The DUF192 domain-containing protein from an unclassified Desulfotomaculum offers a binder a chemically mixed surface. The site is built largely of strands, where hydrophobic side chains lie among charges and exposed backbone groups, so a partner must cover the greasy parts without stranding the polar ones. Everything said here about structure and binding comes from computational prediction rather than measurement.

The target sequence is: MYYLLIDPAKKTVLAENLQIASNPLQRMSGLLGKNYLPYGEGLLLVPCNSIHTFFMRFPIDILFLDRFYKVLRIVENLQPYRLALHLKAFQTVELPAGTVCKLNTEVGSNLTLLKN

The starting binder, a nanobody, is: QVQLQESGGGLVQAGGSLRLSCAASGNVSSINYMGWYRQAPGKERELVASITEIGSTNYADSVKGRFTISRDNAKNTVYLQMNSLKPEDTAVYYCAAGVVRRVSSSSLDYEIKDYWGQGTQVTVSS

Modelled complex:
């Protein structure tokens, strides 16, 4: 099932084919094995307050969210073999690197998840 | 087009409660989310609460635990139950409805259009 992730205030769409990783295996696998993440795709890990990029082949943008999809922390262009966390986050979004910069997504933004 | 009609505002003592209603009409099947925003004098309009077509909700930090948004899909109506009101909640409350539509085959090429009600005044006296 795919979801649409939007920022209503900025009138931007962050992802149109967002997948949700909610079971432990999906969260652990993440984006492993992929060569890239196409523009418009993404992964929501829930629950999740930390991620790693070990064994990944490409950088990503990370949004740490509270349970109501408020952006708590942004990590742009996180390179492979790195760690990132935010202790107050309930869930985490992984997006193609450069998405945040292109869309000017900000900490404090209230995002909305819609079925697609 | 979507039209929004708000009701339920008024004057209330601090600690009191109010329930706002917003009825949507027109092209209601296109609505992806509805919500409430507020604007106090001299301040920017801010999100109070929103609810999606699947019932997912967002709340501003300042109202969490005190305000509840709900939706009656049969009536295309959204409600904001405001409890434990404080003088700082005094503002004009606007209902909003958002429509998200794809405008081309290109990735992420969407139009997000907001429709707004006329606003209803909520005044909380100390």
């Amino acid at each position: 099932m795919y979801y649409l992730l939007i920022d209503p205030a900025k009138k931007t769409v962050l992802a149109e084919n967002l997948q949700i990783a909610s079971n432990p295996l999906q969260r652990m696998s993440g984006l492993l094995g992929k060569n890239y993440l196409p523009y418009g795709e993404g992964l929501l890990l829930v629950p999740c307050n930390s991620i790693h990029t070990f064994f990944m082949r490409f950088p990503i943008d990370i949004l740490f969210l509270d349970r109501f999809y408020k952006v708590l922390r942004i990590v742009e262009n996180l390179q492979p073999y790195r760690l990132a966390l935010h202790l107050k986050a309930f869930q985490t979004v992984e997006l193609p690197a450069g998405t945040v910069c292109k869309l000017n997504t900000e900490v404090g933004s209230n995002l909305t998840l819609l079925k697609n | 087009q979507v039209q929004l009609q708000e009701s339920g505002g008024g004057l209330v003592q601090a600690g009191g409660s109010l329930r706002l209603s917003c009825a949507a009409s027109g092209n209601v099947s296109s609505i992806n989310y509805m919500g409430w925003y507020r604007q106090a004098p001299g301040k920017e309009r801010e999100l109070v609460a929103s609810i999606t077509e699947i019932g997912s909700t967002n709340y501003a930090d300042s109202v969490k635990g005190r305000f509840t948004i709900s939706r009656d899909n049969a009536k295309n109506t959204v409600y904001l139950q405001m409890n434990s009101l404080k003088p700082e909640d005094t503002a004009v409350y606007y209902c909003a409805a958002g429509v998200v539509r794809r405008v081309s085959s290109s990735s992420l090429d969407y139009e997000i259009k907001d429709y707004w009600g006329q606003g209803t005044q909520v005044t909380v006296s100390s």

Numbering is sequential along each chain, with no antibody scheme. Each variant is made from the template, the best design so far.

The interaction made by the S107→P variant is predicted to gain strength over the starting design. This CDR3 serine only grazes target E16 and Y39, whereas proline rests against Y39. Its ring probably offers the tyrosine a better nonpolar surface and may also steady the loop. The mutation is carried forward.

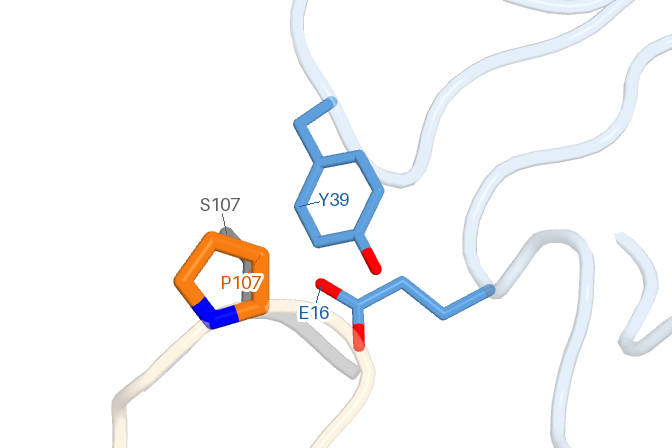
S107→P beside target E16 and Y39, with the old side chain gray, the new one orange and target residues blue. In every panel, a dashed line is a polar contact in that particular model; some don't hold up in repeat predictions, and the text doesn't count them.

Relative to the template, I54→E/S106→Y seems to leave predicted complex formation unaffected. In CDR2, glutamate keeps the isoleucine's contact with target K115 and adds a hydrogen bond to its backbone, perhaps offset by the cost of desolvating a charge. Binder position 106 engages the target with neither side chain. The template stays.

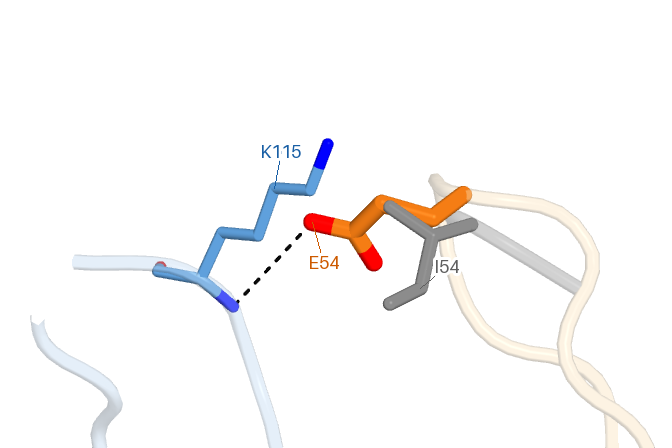
I54→E beside target K115.

The binder with Y33→I/P107→W is expected to bind far less avidly than the template. Before the change, Y33 in CDR1 lies against target I6 and P8, and P107 against target Y39. The variant cannot be placed reliably on the target, so there are no new contacts to interpret, and neither mutation can be singled out.

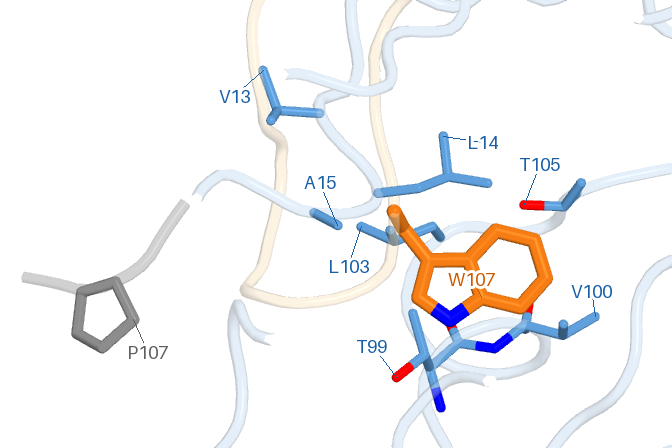
P107→W laid onto the template's pose, near target V13, L14, A15, T99, V100, L103 and T105.

Grafting S106→P/L108→I onto the template greatly loosens its modelled grip. Binder L108 nestles among target V13, L14, A15, E16, Y39 and G40, with a backbone hydrogen bond to E16. Isoleucine holds none of this, and binder P107 leaves Y39, although binder Y33 picks up target L114. Branching near the backbone may fit badly here, or proline 106, itself without lasting contact, may redirect the loop.

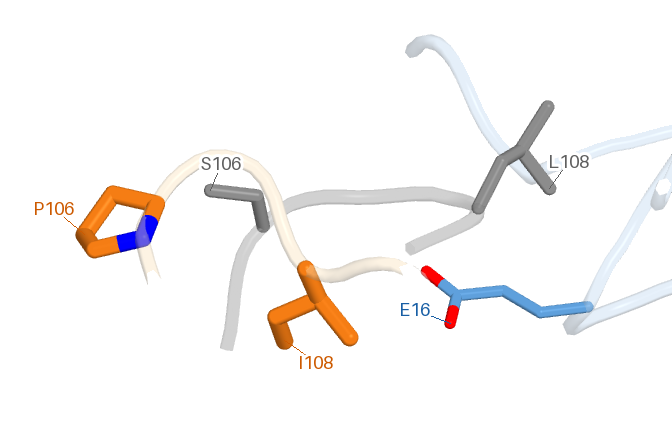
S106→P/L108→I near target E16, with the old binder laid onto the new pose.

The predicted interaction of the I112→Y variant loses strength against the template. In CDR3, tyrosine retains the isoleucine's contacts with target I6, K11 and T12, reaches P8 and hydrogen-bonds to the T12 backbone. Binder Y33, however, loses P8, so the new contact may come at a neighbour's expense.

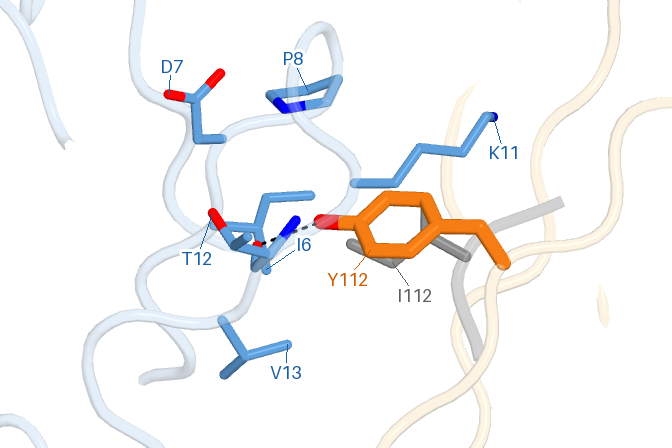
I112→Y among target I6, P8, K11 and T12.

Relative to the template, S50→G/L108→R is predicted to strongly disfavor complex formation. Position 50 in CDR2 has no stable contact either way. Arginine forms a salt bridge with target E16 but abandons the rest of the leucine's niche, while binder R102 loses its own bridge to E16 and P107 loses target Y39. A long, charged side chain seems a poor substitute for compact hydrophobic packing, though the glycine may contribute.

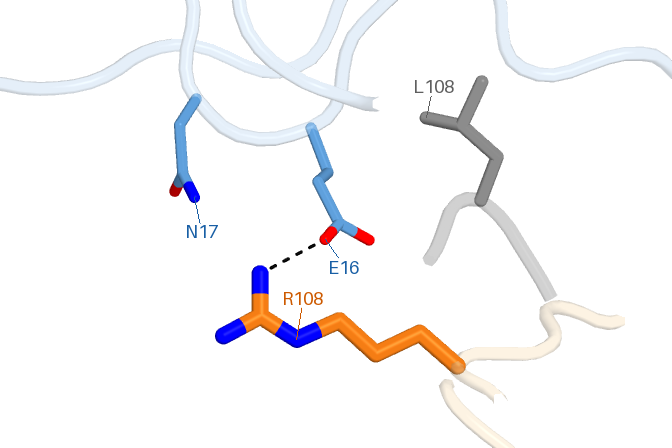
L108→R near target E16 and N17, with the old binder laid onto the new pose.

The binder with E53→D/T57→L is expected to bind more avidly than the template. In CDR2, aspartate hydrogen-bonds to the backbone of target K115, where glutamate had no settled partner, and leucine covers target F68, which threonine only brushed. Binder T52 also gains target T112 and the L113 backbone, and binder Y33 gains target L114. The loop appears better seated overall, and both mutations enter the template.

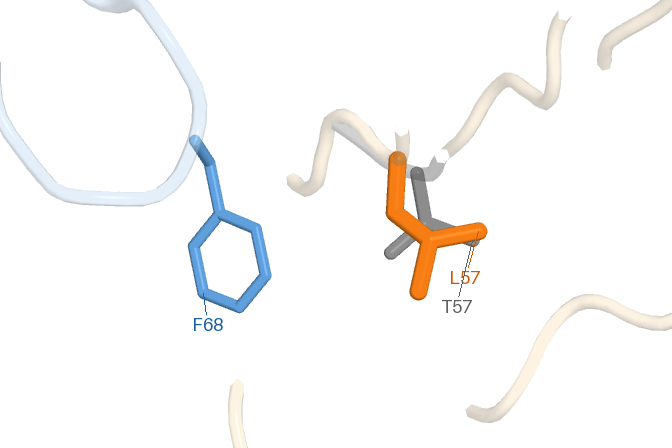
T57→L beside target F68.

Grafting S56→W onto this template loosens its computed grip. Both side chains lie against target Y69, but with tryptophan, binder Y33, L47 and T52 lose target P8, N110 and T112, respectively. Such scattered losses suggest that the bulky indole in CDR2 props the surfaces apart.

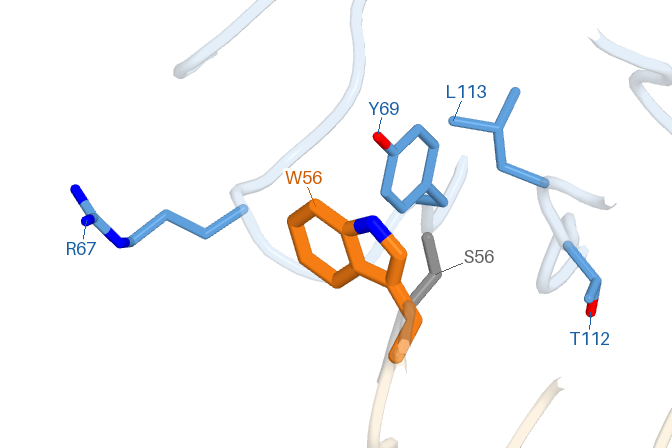
S56→W among target R67, Y69, T112 and L113.

The interaction made by the I54→V/P107→V variant keeps the template's predicted strength. Valine 54 touches target Y3, L113, L114 and K115 just as isoleucine does, and valine 107 still meets target Y39. Modest nonpolar side chains seem sufficient at both places. Extra packing by binder T52 and D53 brings no evident benefit, and the template stays.

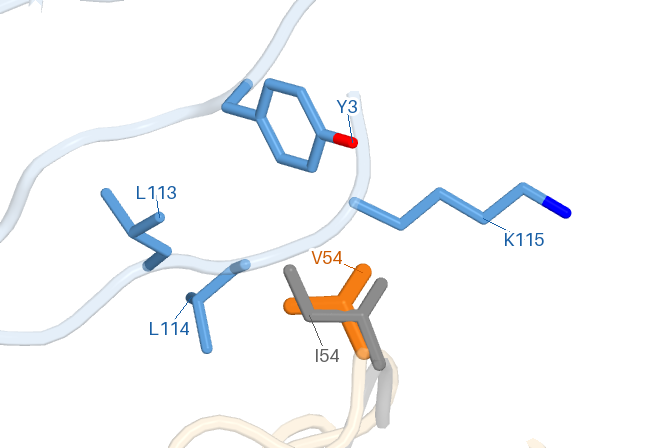
I54→V among target Y3, L113, L114 and K115.

Relative to the template, I54→V/R102→L strongly disfavors the modelled complex. Valine again preserves the contacts at 54, so suspicion falls on CDR3. Leucine 102 gives up the arginine's salt bridge to target E16 and finds no replacement, while binder P107 loses target Y39 and binder L108 loses target V13 and L14. The trouble may be a hydrophobic residue unsettling the wider loop.

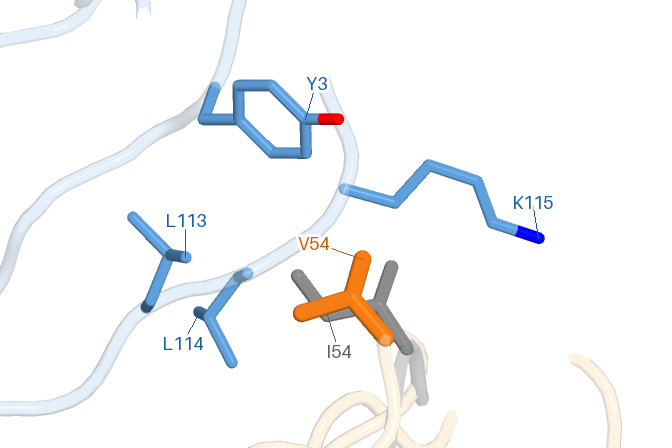
I54→V in this pairing, beside target Y3, L113, L114 and K115.

The binder with T52→S/S56→A should, by prediction, bind more avidly than the template. Serine 52 keeps the hydrogen bond to the target L113 backbone while shedding threonine's packing against target T112 and L114, and alanine 56 stays on target Y69. Binder D53 now leans on target L114 and K115, though binder I54 loses L114. Trimming these side chains may let CDR2 settle more comfortably, and the pair is carried forward.

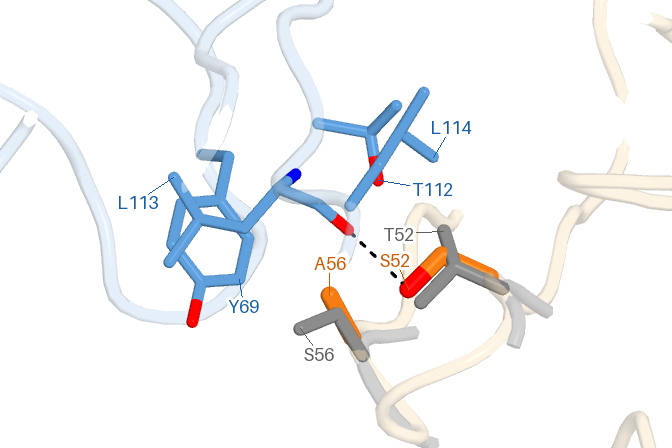
T52→S/S56→A beside target Y69, T112, L113 and L114.

Grafting R102→Q onto the new template leaves its predicted grip unchanged. Glutamine merely skims target E16, so the arginine's salt bridge appears dispensable. The earlier loss with leucine therefore more plausibly reflects lost polarity than lost charge. The template keeps arginine.

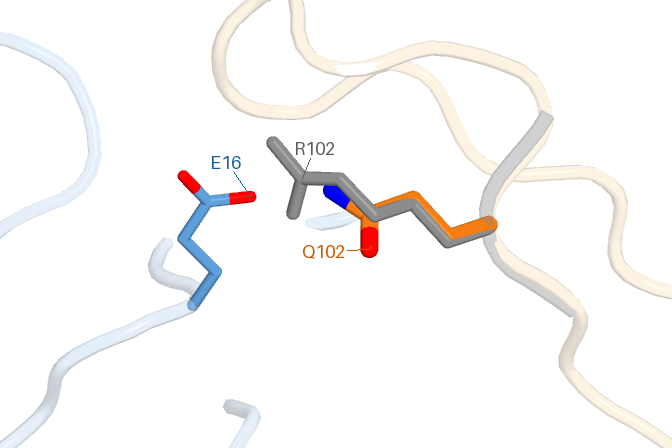
R102→Q beside target E16.

The computed interaction of the Y33→T/N58→L variant loses strength against the template. Threonine gives up the tyrosine's packing on target I6, P8 and L114, and scarcely reaches T112 and L114. In CDR2, leucine meets target N110 but cannot reproduce the asparagine's hydrogen bonds to the backbone of target F68 and L111. Either loss could account for the result.

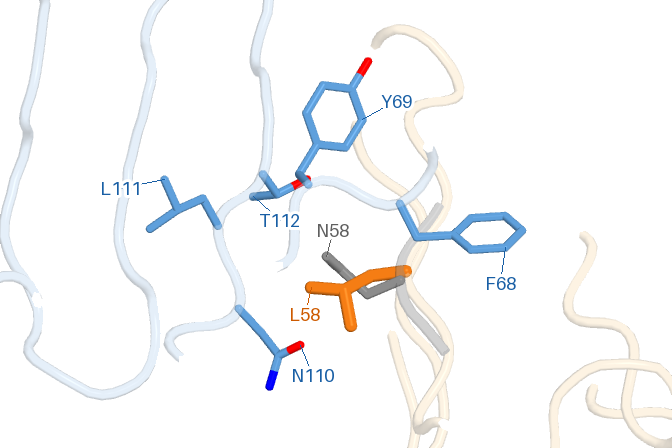
N58→L among target F68, N110 and L111.

Relative to the template, D53→E/I112→W seems to leave modelled complex formation unaffected. Glutamate now keeps the hydrogen bond to the target K115 backbone, so that bond does not require aspartate. Tryptophan covers target I6, K11 and T12 as isoleucine does, arguing against size alone as tyrosine's problem there. Binder Y33, P107 and L108 each shed some contact without evident net cost. Neither mutation is kept.

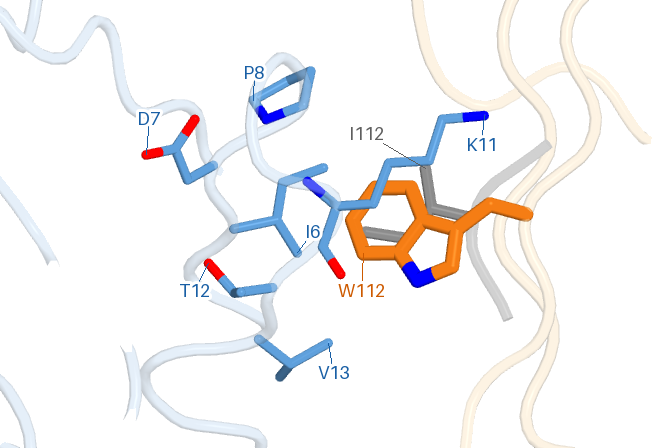
I112→W among target I6, P8, K11 and T12.

The binder with N58→T/V103→L is expected to bind about as avidly as the template. Threonine's hydroxyl preserves the bonds to the backbone of target F68 and L111, and the residue also touches target N110, suggesting that hydrogen bonding is what position 58 needs. Binder position 103 in CDR3 stays unengaged. The template stands.

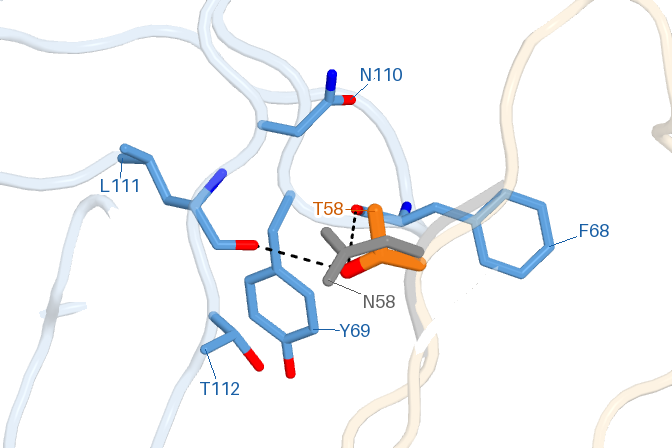
N58→T among target F68, N110 and L111.

Grafting N32→S/I112→V onto the template leaves its computed grip essentially unchanged. In CDR1, serine meets target L114 as asparagine does. Valine retains target K11 but falls short of I6 and T12, so that packing appears to matter little. These mutations are also left behind.

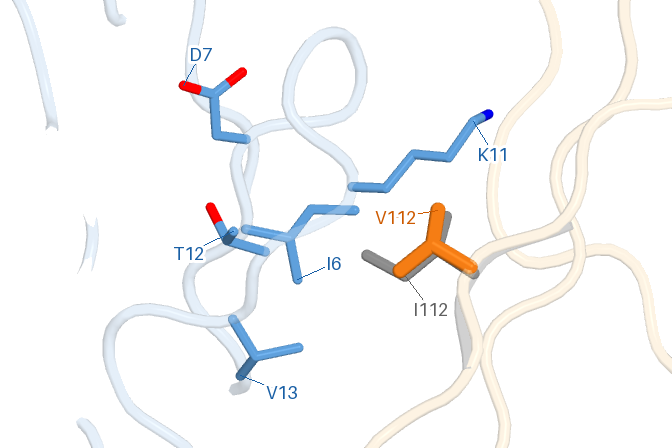
I112→V among target I6, K11 and T12.

The best design overall carries T52→S/E53→D/S56→A/T57→L/S107→P. Its interface is confidently modelled, and it is predicted to bind far better than the starting nanobody.

Its sequence is: QVQLQESGGGLVQAGGSLRLSCAASGNVSSINYMGWYRQAPGKERELVASISDIGALNYADSVKGRFTISRDNAKNTVYLQMNSLKPEDTAVYYCAAGVVRRVSSSPLDYEIKDYWGQGTQVTVSS

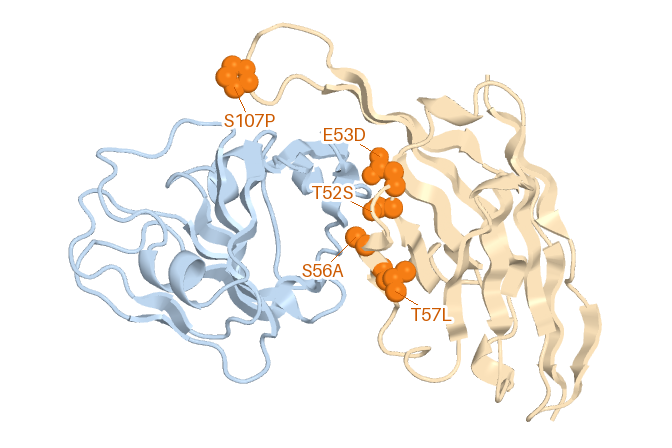
The final complex, with the target pale blue, the binder pale orange and side chains that differ from the start as orange spheres.

The predictions favor a binder that holds this target through both CDR3 and CDR2. In CDR3, that means leucine at 108 in the niche around target V13 and Y39, proline or valine at 107, and a polar residue at 102. In CDR2, it means small side chains at 52 and 56, aliphatic ones at 54 and 57, and hydrogen bonds to the target backbone from 52, 53 and 58. Binder Y33 adds aromatic cover over target I6, P8 and L114. Binder Y110 and the salt bridges from D61, K64 and D114 also take part, though their importance is untested.

The predictions disfavor tryptophan at 56 and tyrosine at 112. Paired mutations also caution against replacing Y33 or L108, or putting leucine at 58 or 102. On this surface, a new contact is best judged alongside what the neighbouring residues lose.